Target: Response regulatory domain-containing protein, from Siphonobacter (possibly one domain of the full protein): MNVLIVDDDLITLKLHQLRVINMGLSRQPQLFYNGREVLDFLLAAQETDESYLILLDLNMPLMNGWQFLEALQQYDLRSVIRVVIITSSVDPADQQRAANYPQVAAYLEKPLSRKGLEILASIFE

Starting binder, a 64-residue minibinder: PPRPLTPDPNGRLSEADKEFLAREAIARGTDREAYMAVGREYGLTDDQQDQVLYALAVILVREQ

Here is the predicted structure of the unmutated complex.
Amino acid sequence: MNVLIVDDDLITLKLHQLRVINMGLSRQPQLFYNGREVLDFLLAAQETDESYLILLDLNMPLMNGWQFLEALQQYDLRSVIRVVIITSSVDPADQQRAANYPQVAAYLEKPLSRKGLEILASIFE
Amino acid sequence: PPRPLTPDPNGRLSEADKEFLAREAIARGTDREAYMAVGREYGLTDDQQDQVLYALAVILVREQ
Repeated sequence: MNVLIVDDDLITLKLHQLRVINMGLSRQPQLFYNGREVLDFLLAAQETDESYLILLDLNMPLMNGWQFLEALQQYDLRSVIRVVIITSSVDPADQQRAANYPQVAAYLEKPLSRKGLEILASIFE
Repeated sequence: PPRPLTPDPNGRLSEADKEFLAREAIARGTDREAYMAVGREYGLTDDQQDQVLYALAVILVREQ
């Protein structure tokens, strides 16, 4: 399974990369700064039968996390995609909205906690 | 050799201790074993280990 980390904050990207590597989920998680970059990557890889776990921030410039989730619905990708939202939003409406997207397997608060890491590990299997 | 740490009453590491521990992990190669070994050697709680990981991320970004 390929791990993709999407966040506009460089320190957050590095932190999540270190956590993913340290828990053994991936040796080389790929980093993206917004929804557009990760969508372009997935479209370029669309002919493969790859599985992706996407750690997705909601608040990003250019293409935010919601816009990415909506765009993902428009394409018939062969890839198996699971999304874990990791965000600083505490708005219950955002959590309820996330339930509308079948690819979203979890909704976690920033920063990614030890409890959040255990949830990631359970999804990975 | 282990440097004594001076956490506050709530167990939070000082900025100097966080940087020292993050630099110890970098000196050992920044892989999982290096990070875990620093935590074991200095007896870090899980929360302190997380504080050090954040400091490590900051150093790596700053020094790219």

Everything below is computed, not measured: the structures are predicted models, and each call on binding comes from how a structure prediction model judged the interface.

### Trial 1: Y35A + V61I

Swapped into the running best, which here is the starting design, the Y35A + V61I change is predicted to impair binding to the target severely. The running best stayed as it was. Y35 is on the binder's helix 2 and made only marginal contact with the target's N22. V61 is near the end of helix 3, where it sat against the target's L10, I11 and K14. The model could not place the double mutant on the target with any confidence, so there are no new contacts to compare. Y35A removes a large aromatic ring, while V61I adds only a little bulk to a side chain that was already in contact. Either could have contributed, and this trial can't separate them.

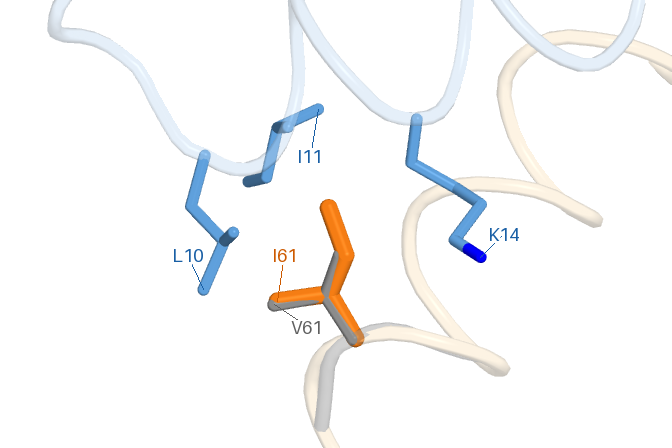
Close-up of V61I laid onto the earlier design's pose, with the old side chain in gray, the new one in orange and target residues L10, I11 and K14 in blue. In every panel, a dashed line is a polar contact in that particular model; a bond that most other predictions lack is treated as absent in the text.

### Trial 2: V58L + Q64E

In silico, the V58L + Q64E variant's affinity declined relative to the running best, so neither mutation was kept. V58 is on helix 3 and rested against the target's I11. Q64 is the last residue of the binder, in a loop, and had no steady partner on the target. The variant came back without a trustworthy placement. V58L keeps the side chain greasy but makes it larger, so a tight fit around I11 is one possible reason for the drop. Q64E adds a negative charge at the chain end, and its share of the effect is unknown.

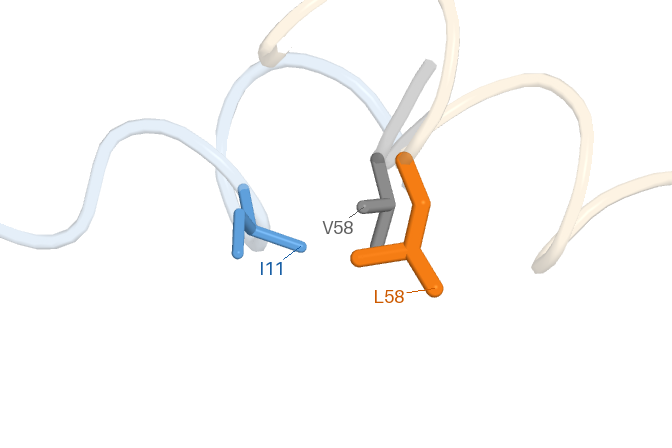
Close-up of V58L, with target residue I11 drawn.

### Trial 3: L53I

Entry for the L53I variant of this binder. Predicted verdict: equivalent binder. With nothing gained, the running best was unchanged. L53 is on helix 3 and touched the target's L15, L18 and R19. Isoleucine kept L18 and R19 but lost L15. The two side chains are the same size and equally hydrophobic, differing only in where they branch, which probably explains why the swap was tolerated. The contact with L15 seems to have been worth little by itself.

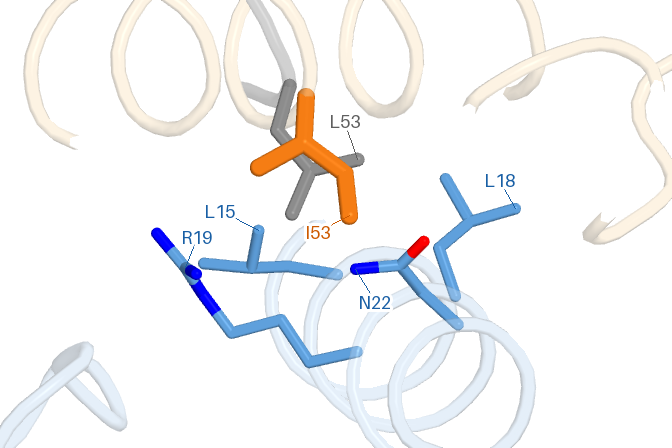
Close-up of L53I, with target residues L15, L18, R19 and N22 drawn.

### Trial 4: Y54E + L56F

Swapped into the running best, the Y54E + L56F change is predicted to impair binding to the target, and it was dropped. Both residues are on helix 3. Y54 lay against the target's I11 and L15, and L56 against L18. The modelled complex was too uncertain to show what replaced those contacts. The likelier problem is Y54E, which puts a negative charge where an aromatic ring had been covering two hydrophobic residues. L56F stays hydrophobic but is bulkier, and it can't be cleared because the two were only tried together.

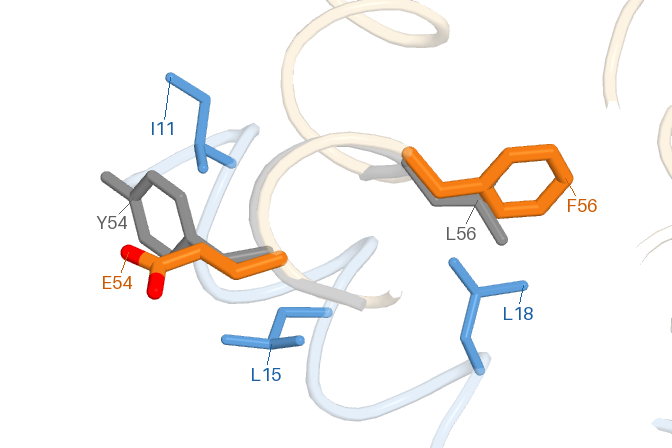
Close-up of Y54E and L56F, with target residues I11, L15 and L18 drawn.

### Trial 5: Q64W

In silico, the Q64W variant's affinity fell far below that of the running best, which carried on unchanged. This is the same terminal loop position as in trial 2, and the glutamine there had no steady contact with the target. It would be easy to assume that such a position is free to change, or that a big aromatic could pick up some extra surface. The prediction says otherwise, as confidence in the whole binding pose was lost. With no old contact to lose and no reliable new one to inspect, the contacts don't explain why. A large, exposed hydrophobic group at the chain end may simply be disruptive.

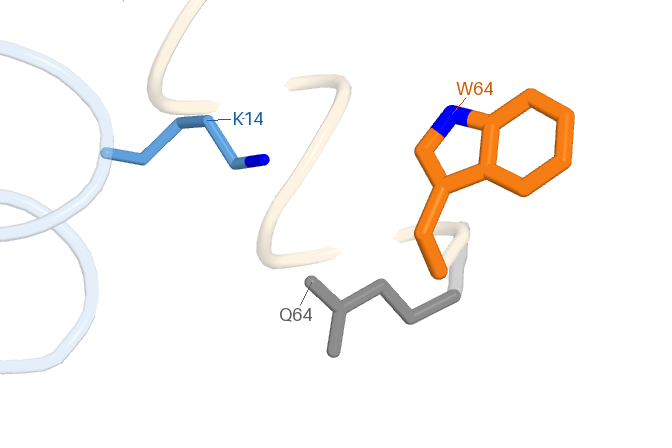
Close-up of Q64W laid onto the earlier design's pose, with target residue K14 drawn.

### Trial 6: D50R

Entry for the D50R variant of this binder. Predicted verdict: severely impaired binder, so the aspartate stayed. D50 is on helix 3 and formed a salt bridge with the target's R19. The mutation reverses the charge, and the model no longer found a dependable pose. The chemistry here is plain: an arginine facing R19, with R114 also in the area, would be expected to repel where the aspartate attracted.

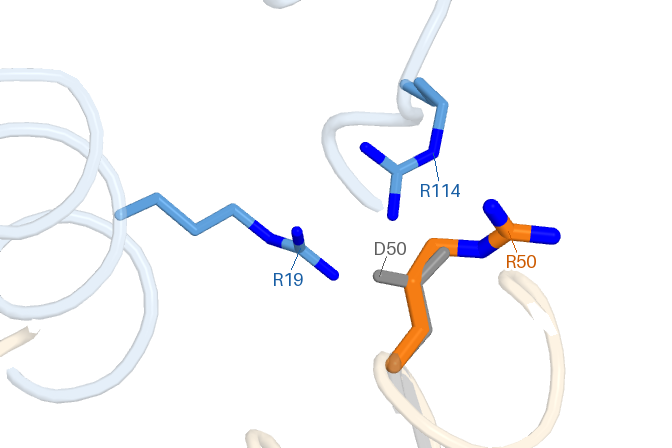
Close-up of D50R laid onto the earlier design's pose, with target residues R19 and R114 drawn.

### Trial 7: R32D + L56V

Swapped into the running best, the R32D + L56V change is predicted to leave binding to the target about the same, and it was not carried forward. R32, on helix 2, hydrogen-bonded through its side chain to the backbone of the target's N22 and also lay against that residue. D32 still touched N22 but lost the hydrogen bond. On helix 3, V56 kept the contact with L18 that L56 had made. At this stage R32 reached only one target residue, which may be why losing part of its role cost so little. L56V is a small trim of a hydrophobic side chain.

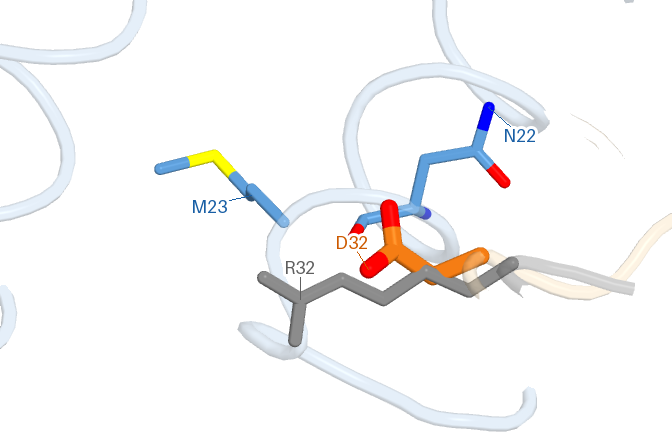
Close-up of R32D, with target residues N22 and M23 drawn.

### Trial 8: A25L + Y35F

In silico, the A25L + Y35F variant's affinity improved greatly over the running best, and this design became the new running best. A25 is on helix 1 and had no steady contact with the target, and neither did the leucine that replaced it. Y35 had only grazed N22, whereas F35 settled against the target's L18, I21 and N22. Nearby, R32 gained M23 and G24, and L53 swapped L15 for N22. Phenylalanine is tyrosine without the polar hydroxyl, so it probably suits a site lined by L18 and I21 better. L25 may help indirectly, but this trial doesn't show whether it does.

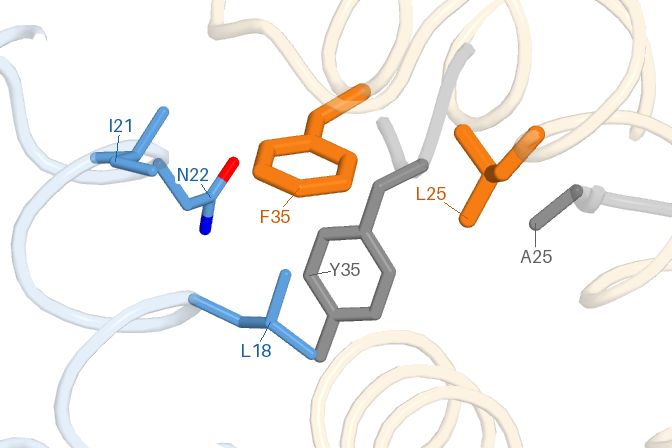
Close-up of Y35F and A25L, with target residues L18, I21 and N22 drawn.

### Trial 9: A57V + V61D

Entry for the A57V + V61D variant of this binder. Predicted verdict: severely impaired binder, and the running best stood. Both positions are on helix 3. A57 fitted against the target's K14 and L15, and V61 against L10, I11 and K14. No credible pose survived the double change. V61D places a charged group among hydrophobic residues, which is an obvious suspect, though K14 might have been expected to offset some of that. A57V adds bulk at a close contact. The trial can't divide the blame.

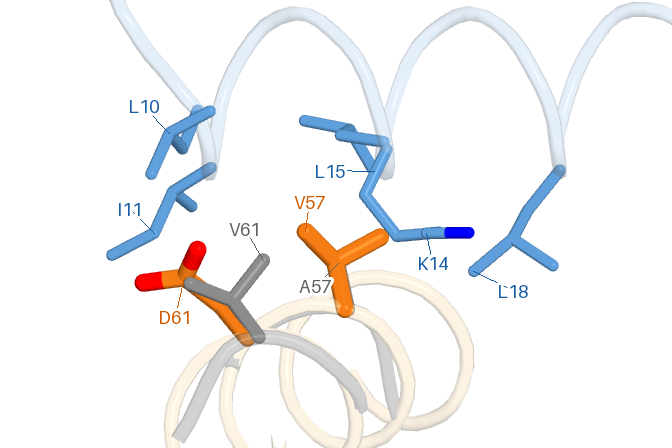
Close-up of A57V and V61D laid onto the earlier design's pose, with target residues L10, I11, K14, L15 and L18 drawn.

### Trial 10: L56A

Swapped into the running best, the L56A change is predicted to leave binding to the target essentially unaltered, so L56 was retained. The leucine had been resting on the target's L18, and the alanine only just reached it. Around it, T30 picked up a contact with L18, and R32 traded its contact with M23 for a hydrogen bond to M23's backbone. Cutting the side chain back this far with no predicted penalty suggests that L56 contributes little here, perhaps because other binder residues also cover L18.

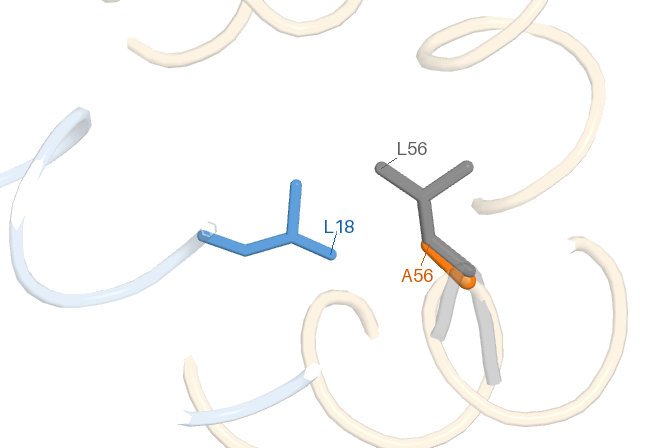
Close-up of L56A, with target residue L18 drawn.

### Trial 11: A57H

In silico, the A57H variant's affinity dropped far below that of the running best, and the mutation was discarded. This time A57 was changed alone. The alanine sat against the target's K14 and L15. With histidine in its place, the model lost its confident placement of the binder. Histidine is much larger than alanine and also polar, so it may have too little room or may suit L15 poorly. This trial alone doesn't say which matters more.

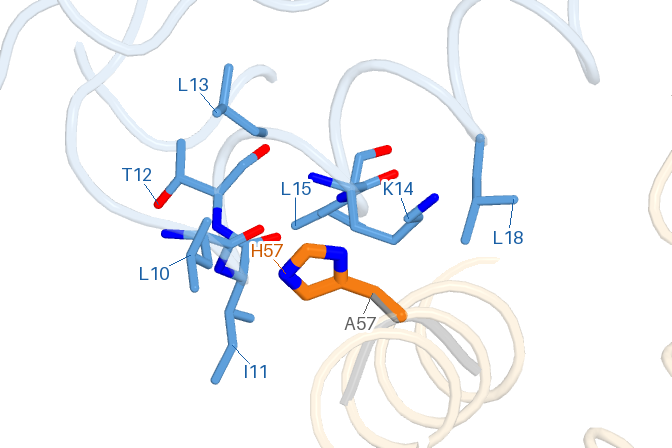
Close-up of A57H laid onto the earlier design's pose, with target residues L10, I11, T12, L13, K14, L15 and L18 drawn.

### Trial 12: F35Y

Entry for the F35Y variant of this binder. Predicted verdict: impaired binder, so F35 stayed. This mutation undoes half of trial 8 while leaving L25 in place. Y35 held on to N22 but lost L18 and I21. L60 also came away from L18, while R32 exchanged its contact with M23 for a hydrogen bond to that residue's backbone. Since only the hydroxyl differs, its polarity is the likely cost beside L18 and I21. The trial supports F35 as a real contributor to the gain in trial 8, at least with L25 present.

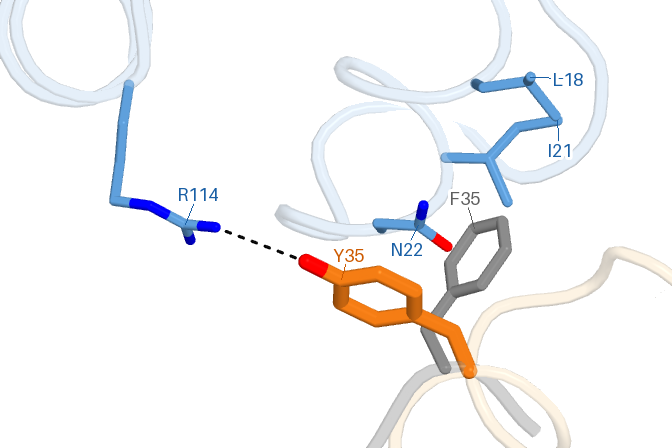
Close-up of F35Y, with target residues L18, I21, N22 and R114 drawn.

### Trial 13: D46Q + L56D

Swapped into the running best, the D46Q + L56D change is predicted to impair binding to the target, and neither mutation was adopted. D46, on helix 3, touched the target's R114 and hydrogen-bonded to it through its own backbone. Q46 still touched R114 and hydrogen-bonded to it, but glutamine carries no charge to set against the arginine. D56 remained in contact with L18, now with a charged group against a hydrophobic one. Trial 10 suggested that losing the leucine side chain is harmless, so any harm from L56D would have to come from the charge itself. The two mutations were not tested apart.

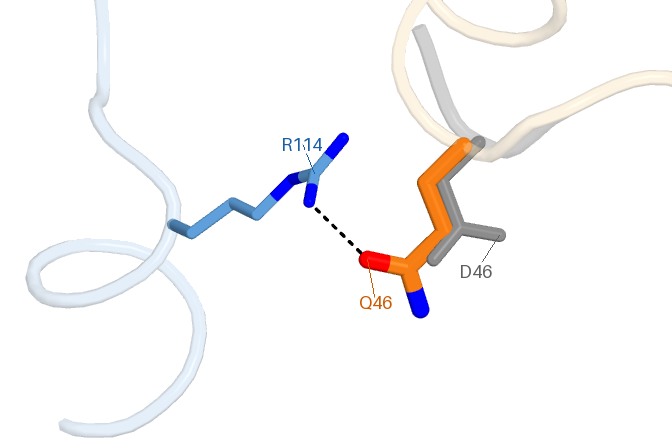
Close-up of D46Q, with target residue R114 drawn.

### Trial 14: A57I

In silico, the A57I variant's affinity was far lower than that of the running best, which was kept. Again A57 was changed alone, and again the confident pose disappeared, along with the alanine's contacts with K14 and L15. Isoleucine is hydrophobic, so polarity can't be the explanation here as it might have been for histidine. What the two share is size, and the simplest inference is that the helix lies too close to the target at this point for a larger side chain.

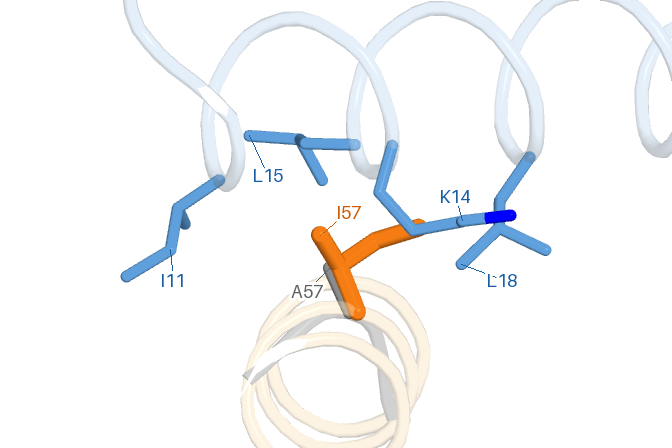
Close-up of A57I laid onto the earlier design's pose, with target residues I11, K14, L15 and L18 drawn.

### Trial 15: T30M

Entry for the T30M variant of this binder. Predicted verdict: improved binder, by a clear margin, and it became the new running best. T30 is in the loop before helix 2 and had made slight contact with the target's L18 and I21. M30 made slight contact with I21 only. Elsewhere, D46 lost its backbone hydrogen bond to R114, and D50 lost a salt bridge with R114 while keeping the one with R19. On contacts alone this looks like a small step back, so they don't explain the gain. Methionine is more hydrophobic than threonine, which may suit the area near I21, but that is a tentative reading.

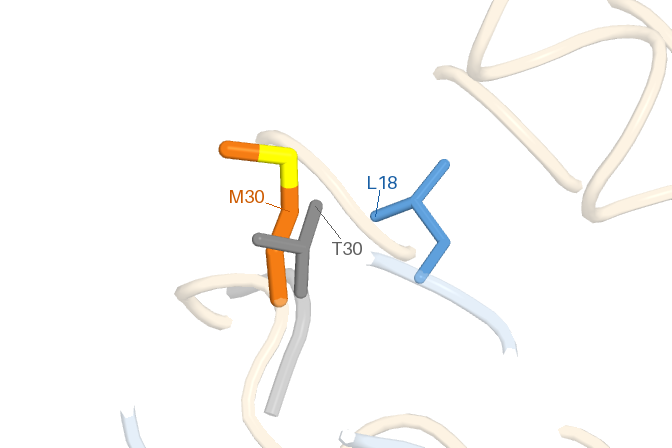
Close-up of T30M, with target residue L18 drawn.

### Trial 16: D50A + L56V

Swapped into the running best, the D50A + L56V change is predicted to impair binding to the target badly, so both were rejected. A50 scarcely reached R19 and could no longer form the salt bridge. V56 kept its contact with L18. Q49 lost its hydrogen bond to N22, and L53 lost L18. Changes at L56 to valine (with R32D) and to alanine had been neutral in earlier backgrounds, so the missing negative charge at position 50 is the more likely cause, though the pairing leaves some doubt.

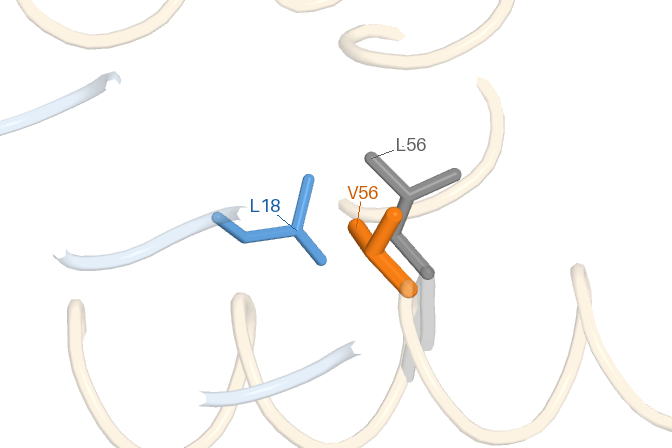
Close-up of L56V, with target residue L18 drawn.

### Trial 17: L56Y + L60M

In silico, the L56Y + L60M variant's affinity declined sharply relative to the running best, and the design was set aside. Y56 still touched L18. M60, also on helix 3, kept K14 but lost L18. F35 came away from both L18 and I21, and R32 from G24. There were gains too: D46 and D50 re-engaged R114, and L53 regained L15. They evidently didn't compensate. The larger, more polar tyrosine may have disturbed the hydrophobic contacts around L18, but L60M could be responsible as well.

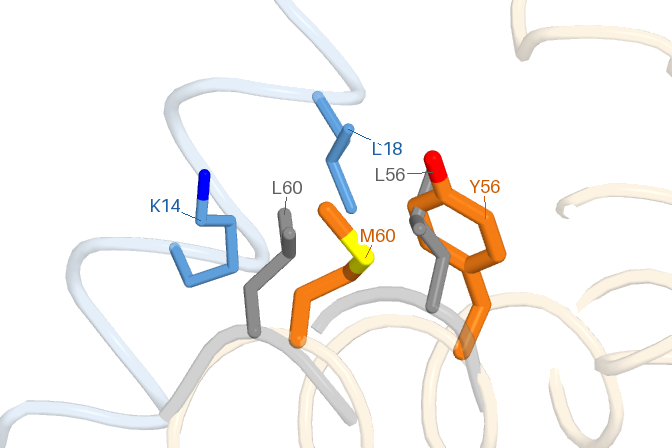
Close-up of L60M and L56Y, with target residues K14 and L18 drawn.

### Trial 18: R32K + D50W

Entry for the R32K + D50W variant of this binder. Predicted verdict: severely impaired binder, and the running best was unchanged. R32 had been touching I21, N22, M23 and G24 and hydrogen-bonding to N22's backbone, but K32 kept only G24. W50 touched R19, M23, S113, R114 and L117, many more residues than the aspartate had, yet it gave up the salt bridge with R19. F35 also lost L18. More contact did not mean better predicted binding. The lost negative charge beside R19 is a reasonable suspect, with R32K possibly adding to the damage.

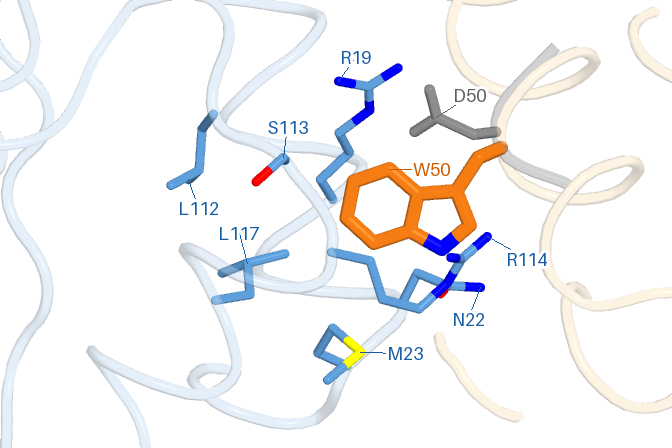
Close-up of D50W, with target residues R19, N22, M23, L112, S113, R114 and L117 drawn.

### Trial 19: R32N

Swapped into the running best, the R32N change is predicted to impair binding to the target, so R32 stayed. N32 kept the hydrogen bond to N22's backbone but lost the broader contact with I21, N22, M23 and G24. Q49 switched its hydrogen bond from N22 to R114, L53 lost L18, and Y54 gained I11. Asparagine is much shorter than arginine and uncharged, so lost reach is the likely reason. In trial 7, R32D came at no predicted cost, but R32 touched only N22 in that earlier design.

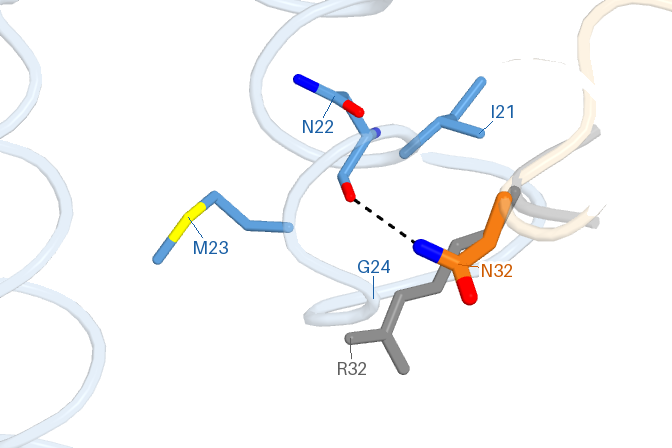
Close-up of R32N, with target residues I21, N22, M23 and G24 drawn.

### The best design

The best design overall was the one from trial 15, which is the starting binder plus A25L, Y35F and T30M. It is predicted to bind far better than the start.

Final binder: PPRPLTPDPNGRLSEADKEFLARELIARGMDREAFMAVGREYGLTDDQQDQVLYALAVILVREQ

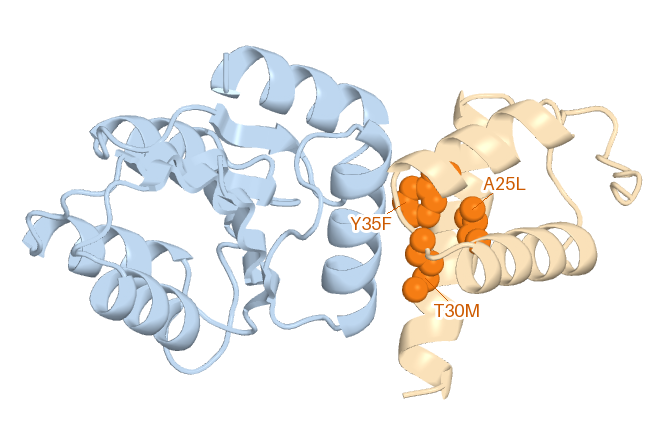
The whole final complex, with the target in pale blue, the binder in pale orange and the side chains that differ from the start (A25L, T30M and Y35F) as orange spheres.

### What this target wants from a binder

The predictions favor a hydrophobic face on helix 3, set against the target's L10, I11, K14, L15 and L18, and flanked by charged and polar groups near R19, N22 and R114.

The clearest requirement is at position 57, which should stay small. Histidine and isoleucine each failed badly alone, and valine failed alongside V61D. Position 35 favors phenylalanine, since restoring the tyrosine hydroxyl cost predicted affinity. Position 50 favors aspartate opposite R19. Reversing its charge alone was very damaging, and alanine and tryptophan both appeared in poor designs, though with partners. Position 32 favors arginine once it can reach I21 through G24.

Some positions are more forgiving. L53 accepted isoleucine, and L56 accepted alanine, and valine in one of two pairings. Bulky or charged replacements at 56 appeared only in losing pairs, so they are best treated with caution. Methionine at 30 is favored for reasons the contacts don't show, and leucine at 25 was never tested alone.

Y54, V58, L60 and V61 were changed only in combination, so keeping them hydrophobic is sensible but not proven, and the same doubt applies to keeping D46 acidic. The main things to avoid are added bulk at 57, positive charge near R19 and R114, and a large aromatic at position 64, however free that chain end may look.